Scientist: The target is an IS3 family transposase from Lactobacillaceae: MAKHKLKRRFNTDRPFQKIATDVTEVRWGSQSIQERAYVTAYLDLYSGEVLSWNISLSPSVKFVVDPLNELINKRPNLAYRMVLHSDQGLQYQHAKFVKTLSKNHIIQSMSRKATCLDNAVIESFFRTLKVCTVHQTHYRTYEELKSAMIEFINYYNNKRIKQKLDGMTPVEFRKHAIQFIS

The starting minibinder is: MKNGKPTKEEQFAFYERMLQLIYDSDAEFVKKLANNVDKGDKEIEKEAKKFGREIQKELRKEGFKQTATFETFKKILITVGEMIKKDEELEAQ

Predicted starting complex, target first:
């Protein structure tokens, strides 16, 4: 039975093949519930790159669909289908989200948040984002918080080097791989 | 360093490296400290400060010029404890 080895080799070793998404909450000011914002990201499980993201005061369906469309626009012509993994949140079950995925030939995968290793990768990203920003700095306004989140994502994608990525940033690692699959 | 202060990029790298050094430490030790450091246990607080100094010393050896307060270290320690517990929960499924 060689299927297990072949499946492992192809499931996680290619860019834009498996994407994880989730939403997390951040706070500024006095850390009250009135001072909340939401961050969503679409994370490529190949390189760890944040392919698209959004930050908003309202976690609406549009909040998750807009960055999904940005991800789709970034996607090259692929010989394989993309799988988008999320929890069972209502935003991911909404007709607009589901139709966007089907229209663009993206396989939707959903699981309970606490039970899937693929969700753990994006949860780990959110924990790192928070520890480097809101846990260290008191942001007085939403705009200050939003700016810090954007700066961290830019650092993470374009400046952060990992040995498992052959000393490349996530963006460099994706671009390197793309030239070999086109 | 710009004007004698770390750039935002350098500060992100410093926090992230501290997180990784704690995460790479003994999991049971890290969880013990992370779970108990804010409960008024003076012996745990003393151990956490000692561990923080050890981590800070390692960061200095790696070339970071920043110095973390104990509060900064403690927040990262607690976060790593949560990460380890989550990893263990997922492995148990």
């Amino acid at each position: 039975m060689a299927k297990h080895k072949l499946k492992r080799r192809f499931n996680t070793d290619r860019p834009f093949q498996k994407i994880a998404t989730d939403v997390t909450e951040v706070r500024w000011g006095s850390q009250s519930i009135q001072e909340r914002a939401y961050v969503t990201a679409y994370l490529d499980l190949y390189s760890g790159e944040v392919l698209s993201w959004n930050i908003s005061l309202s976690p609406s369906v549009k909040f998750v669909v807009d960055p999904l469309n940005e991800l789709i626009n970034k996607r090259p012509n692929l010989a394989y289908r993309m799988v988008l993994h999320s929890d069972q949140g209502l935003q991911y079950q909404h007709a607009k989200f589901v139709k966007t995925l089907s229209k663009n030939h993206i396989i939707q995968s959903m699981s309970r948040k606490a039970t899937c290793l693929d969700n753990a990768v994006i949860e780990s990203f959110f924990r790192t984002l928070k520890v480097c920003t809101v846990h260290q700095t008191h942001y007085r306004t939403y705009e200050e918080l939003k700016s810090a989140m954007i700066e961290f994502i830019n650092y993470y994608n374009n400046k952060r080097i990992k040995q498992k990525l052959d000393g490349m940033t996530p963006v460099e690692f994706r671009k390197h791989a793309i030239q070999f699959i086109s | 360093m710009k004007n004698g202060k770390p750039t935002k990029e350098e500060q992100f790298a410093f926090y992230e490296r501290m997180l990784q050094l704690i995460y790479d430490s003994d999991a049971e030790f890290v969880k013990k400290l992370a779970n108990n450091v804010d409960k008024g246990d003076k012996e745990i607080e003393k151990e956490a400060k000692k561990f923080g100094r050890e981590i800070q010393k390692e960061l200095r050896k790696e070339g970071f010029k920043q110095t973390a307060t104990f509060e900064t270290f403690k927040k990262i320690l607690i976060t790593v404890g949560e990460m380890i517990k989550k990893d263990e929960e997922l492995e148990a499924q």

Colleague: All structures and changes in binding here are predicted, not measured.

Scientist: The first round puts glutamate in place of Asp87, on binder helix 4, with no steady target contact. Would I regret ordering it, binding-wise?

Colleague: Not really; predicted binding is about the same. Glutamate keeps the charge and finds no lasting partner either. The starting design remains the baseline.

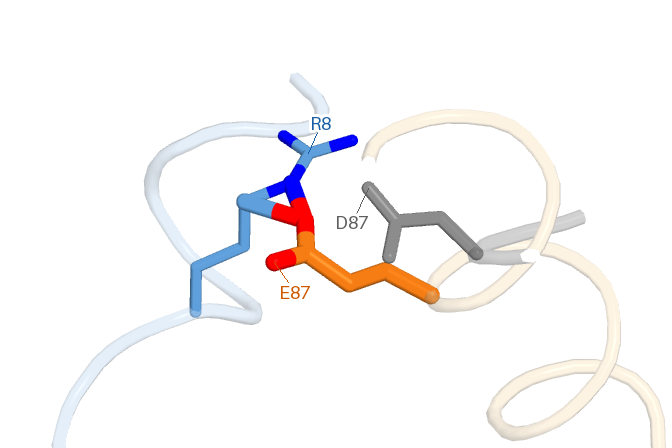
Glutamate (orange) in place of Asp87 (gray), with the target's Arg8 in blue. Dashes in these pictures mark polar contacts in a single prediction; only those that persist from model to model count as bonds in the text.

Scientist: On helix 1, Glu9 rests against target Tyr155 and Lys159, and Phe12 against target Cys132, Glu151, Phe152 and Tyr155. Do tyrosine in place of Glu9 and histidine in place of Phe12 make a weaker binder?

Colleague: Yes, far weaker in the prediction, with no reliable placement on the target. Histidine may be too polar for that largely hydrophobic patch, but either mutation could be responsible.

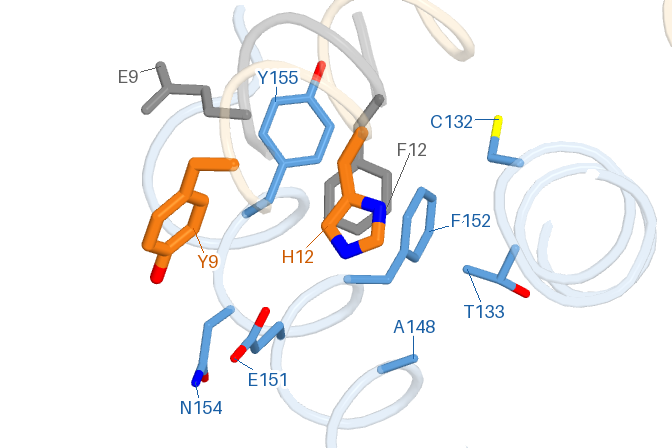
Histidine in place of Phe12 and tyrosine in place of Glu9, with target residues including Cys132, Phe152 and Tyr155.

Scientist: Take leucine in place of Glu9, beside target Tyr155 and Lys159, and valine in place of Leu19, which grazes target Thr128 and Val131 from helix 1. Is the pair deleterious?

Colleague: Yes, it is predicted to be. Leu9 keeps both neighbours, while Val19 only brushes Val131, and binder Lys86 loses its salt bridge to target Glu123. Valine's shorter reach or the missing charge near Lys159 might contribute.

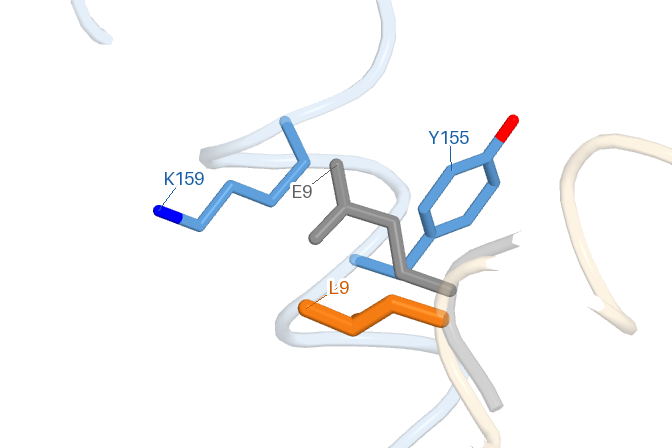
Leucine in place of Glu9, with target Tyr155 and Lys159.

Scientist: What is the expected effect of aspartate in place of Tyr15, which lies against target Cys132 and Gln136 from helix 1?

Colleague: It is expected to diminish binding. Asp15 reaches only Gln136, and binder Glu16, Thr72 and Lys75 lose their hydrogen bonds to the target. A small, charged group probably cannot replace the ring's broad packing surface.

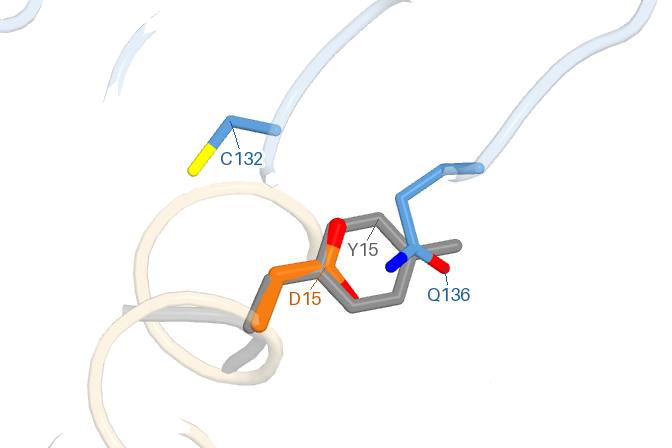
Aspartate in place of Tyr15, with target Cys132 and Gln136.

Scientist: Would I regret ordering glutamate in place of Lys49, a helix 3 residue without a stable target partner?

Colleague: Not really; computed binding hardly changes. Glu49 has no partner either, though the binder shifts and loses the same hydrogen bonds as in the previous round. That suggests those bonds were not the main cost of replacing Tyr15.

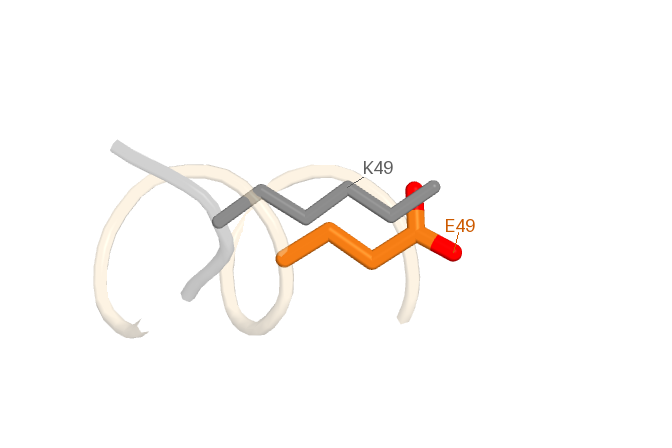
Glutamate in place of Lys49, with no target residue near enough to show.

Scientist: Now aspartate in place of Glu9, valine in place of Phe12 and serine in place of Ile76. The first two originals meet the patch around target Tyr155, while Ile76, on helix 4, touches target Val131. Is this a weaker binder?

Colleague: Yes, it is predicted to be much weaker, and no dependable bound arrangement emerges. Shrinking hydrophobic side chains on both helices is a plausible cause, though no single mutation can be blamed.

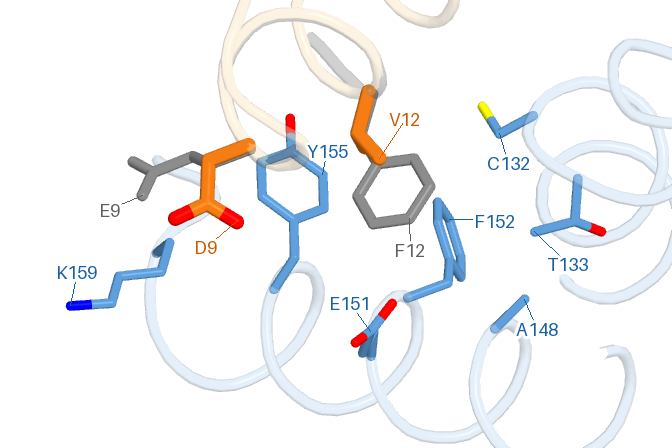
Valine in place of Phe12 and aspartate in place of Glu9, overlaid on the baseline pose, with target residues including Phe152, Tyr155 and Lys159.

Scientist: On helix 1, Glu16 touches target Thr128, hydrogen-bonds to Tyr155 and forms a salt bridge with Arg160. Is tryptophan in place of both Glu16 and Glu9, another neighbour of that tyrosine, deleterious?

Colleague: Yes, severely so, as modelled. The binder's position becomes too uncertain to read contacts. Two bulky rings may crowd this surface, and both negative charges are gone.

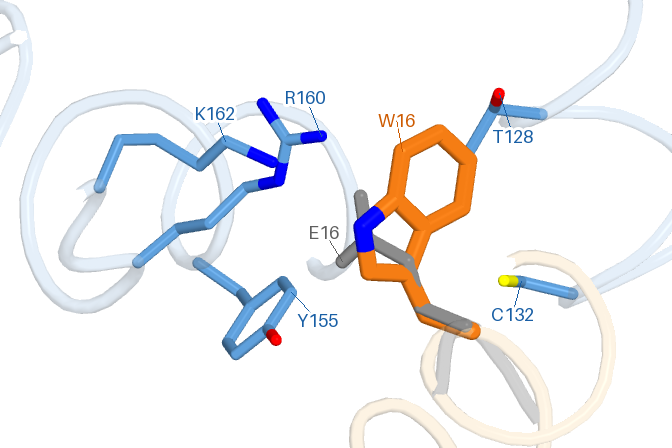
Tryptophan in place of Glu16, overlaid on the baseline pose, with target residues including Thr128, Tyr155 and Arg160.

Scientist: What should I expect from aspartate in place of Glu16 alone, given those contacts with target Thr128, Tyr155 and Arg160?

Colleague: It is expected to enhance binding greatly, and this becomes the baseline. Asp16 keeps the hydrogen bond and salt bridge, leaves Thr128 and settles against Tyr155. Being one methylene shorter, it may fit the space with less strain.

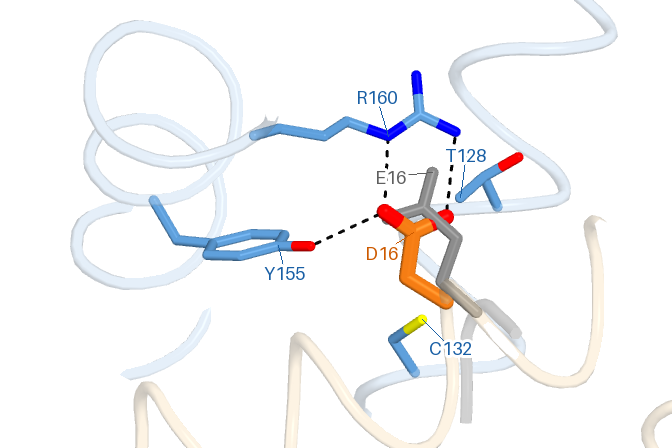
Aspartate in place of Glu16, with target Thr128, Cys132, Tyr155 and Arg160.

Scientist: On helix 4, Thr72 hydrogen-bonds to target Gln136, and Asp87 now touches target Leu6. Would I regret glutamine in place of Thr72 with glutamate in place of Asp87?

Colleague: No, predicted binding improves, and both join the baseline. Gln72 lies against Gln136 with a backbone hydrogen bond, while Glu87 has no steady contact. Glutamine is the likelier contributor, since Glu87 alone was neutral, albeit on an earlier baseline.

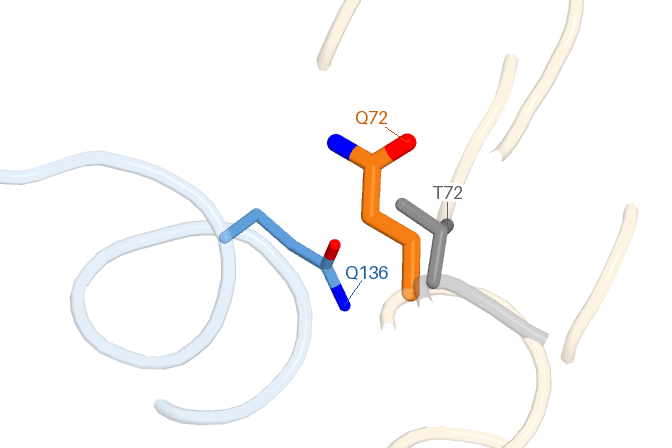
Glutamine in place of Thr72, with target Gln136.

Scientist: Does histidine in place of Leu19, which now packs against target Thr128, weaken the binder?

Colleague: Yes, the prediction is weaker binding. His19 only skims target Thr128 and Val131. Binder Gln72 loses its hydrogen bond and Glu82 its salt bridge to target Arg127, while binder Lys86 pairs with target Glu123 but nears the like-charged Arg127. A polar ring probably suits this spot less than leucine does.

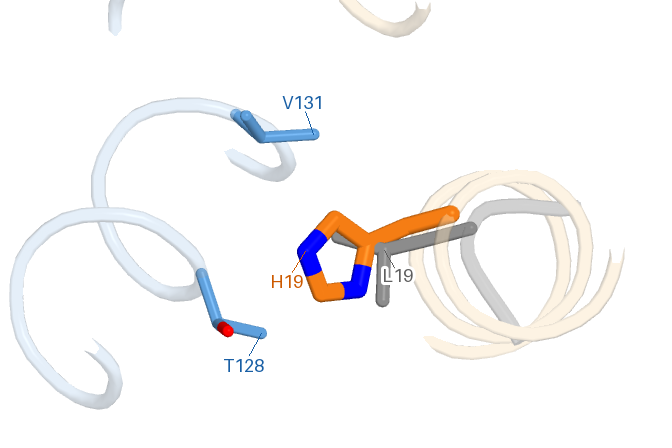
Histidine in place of Leu19, with target Thr128 and Val131.

Scientist: Consider valine in place of Ala13, serine in place of Asp16 and glutamate in place of Ile76. On the target, Ala13 touches Tyr155, Asp16 engages Tyr155 and Arg160, and Ile76 meets Val131. Is that deleterious?

Colleague: Yes, computed binding falls sharply, with no trustworthy pose. A charge against hydrophobic Val131 could be costly, as could crowding at Tyr155, but these effects cannot be separated.

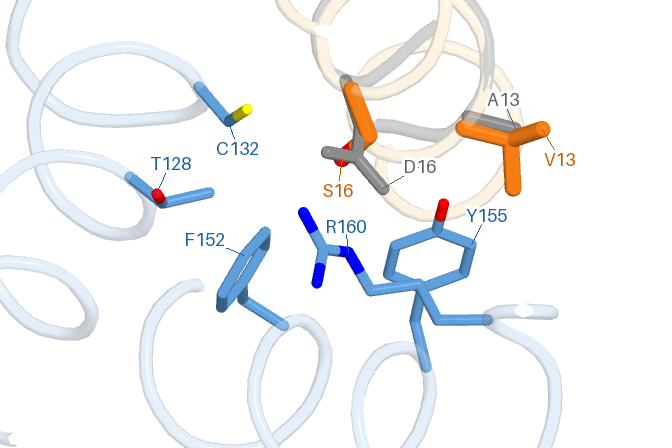
Serine in place of Asp16 and valine in place of Ala13, overlaid on the baseline pose, with target residues including Tyr155 and Arg160.

Scientist: What is the expected effect of glycine in place of Asp38, in a binder loop with no sustained target contact?

Colleague: Essentially none is expected. Glycine also stays off the interface, which probably explains it. The baseline stands.

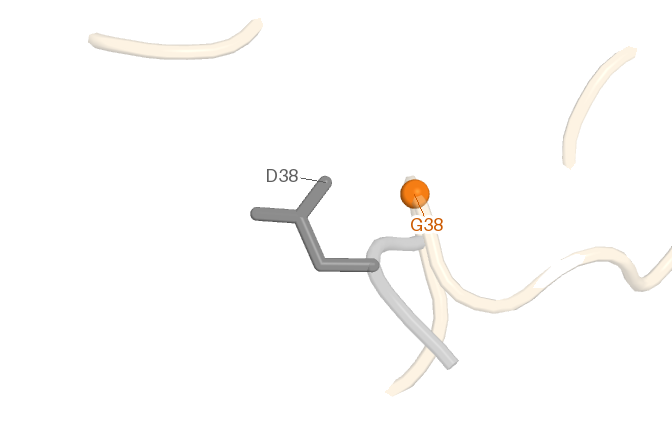
Glycine in place of Asp38, with no target residue close enough to draw.

Scientist: On helix 1, Lys8 forms a salt bridge with target Glu151, and Ala13 touches target Tyr155. Would I regret glutamate in place of Lys8 plus threonine in place of Ala13?

Colleague: Not really; modelled binding is similar, and neither is kept. Glu8 hydrogen-bonds to target Tyr139, Thr13 still meets Tyr155, and binder Glu9 gains a salt bridge to target Lys159. The new interactions may offset the lost one.

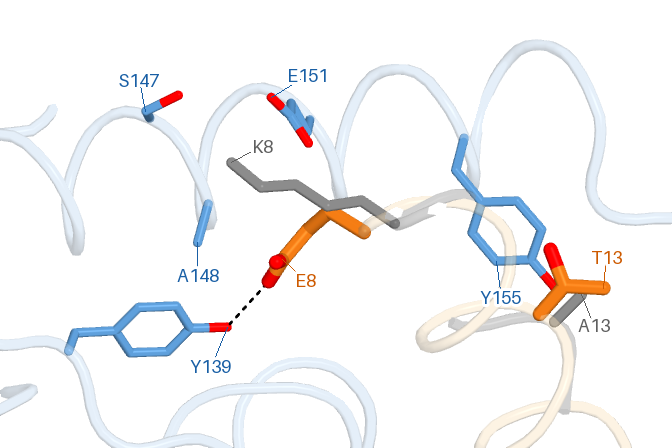
Glutamate in place of Lys8 and threonine in place of Ala13, with target residues including Tyr139, Glu151 and Tyr155.

Scientist: Does alanine in place of Asp16, with its bonds to target Tyr155 and Arg160, make a weaker binder?

Colleague: Not weaker, just about equivalent in the prediction, so Asp16 stays. Alanine touches both residues without the hydrogen bond or salt bridge. That suggests aspartate's advantage over glutamate comes mainly from its smaller size.

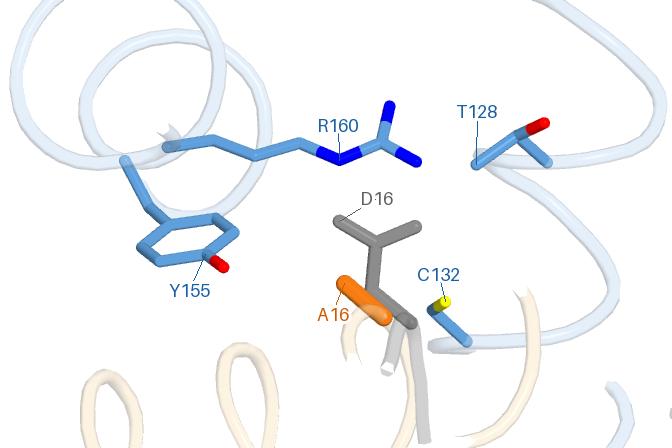
Alanine in place of Asp16, with target Thr128, Cys132, Tyr155 and Arg160.

Scientist: Take isoleucine in place of Tyr23 on helix 1, with proline in place of Ile76 and alanine in place of Val80 on helix 4. Only Ile76 has a steady target contact, Val131. Is the combination deleterious?

Colleague: No, it is predicted to be advantageous, and all three enter the baseline. Pro76 still meets Val131, while Ile23 and Ala80 make no lasting contact. Binder Gln11 gains a hydrogen bond to target Thr137 and Met83 reaches target Ser124, though binder Gln72 loses packing and Lys75 a hydrogen bond. Proline often bends helices, so the trio may adjust the fit, but none can be credited alone.

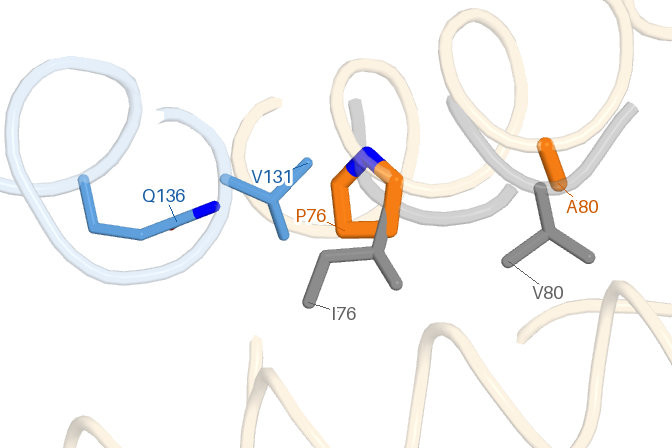
Proline in place of Ile76 and alanine in place of Val80, with target Val131 and Gln136.

Scientist: Which design ranks best overall?

Colleague: That one, with a confidently modelled interface and far better predicted binding than the start: MKNGKPTKEEQFAFYDRMLQLIIDSDAEFVKKLANNVDKGDKEIEKEAKKFGREIQKELRKEGFKQTATFEQFKKPLITAGEMIKKEEELEAQ

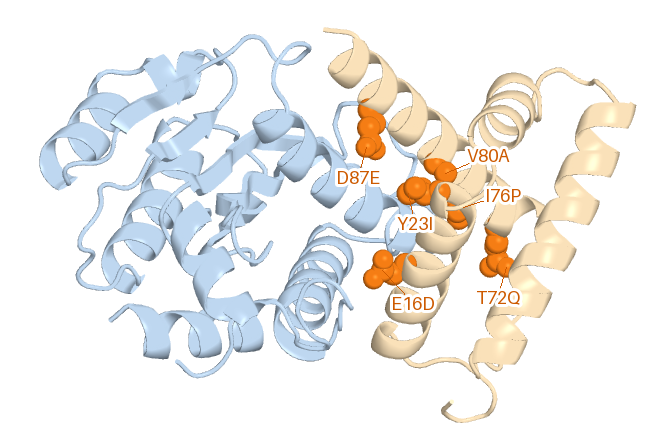
The whole final complex, target pale blue and binder pale orange, with side chains that differ from the start as orange spheres.

Scientist: So what does this target want from a binder?

Colleague: The predictions favor an interface carried by helices 1 and 4. On helix 1, that means aromatic Phe12 against target Phe152 and Tyr155, aromatic Tyr15 against target Cys132 and Gln136, and leucine at 19. Position 16 does best with a short side chain, aspartate or alanine, beside target Tyr155 and Arg160.

On helix 4, they favor glutamine at 72 near target Gln136 and a nonpolar residue at 76 against target Val131. Binder Thr79, Glu82 and Met83 meet target Arg127, though no round varies them.

They argue against glutamate at 16, aspartate at 15 and histidine at 19. Replacing Phe12, putting tryptophan at 16 or making 76 polar also looks risky, although that evidence comes only from combined mutations.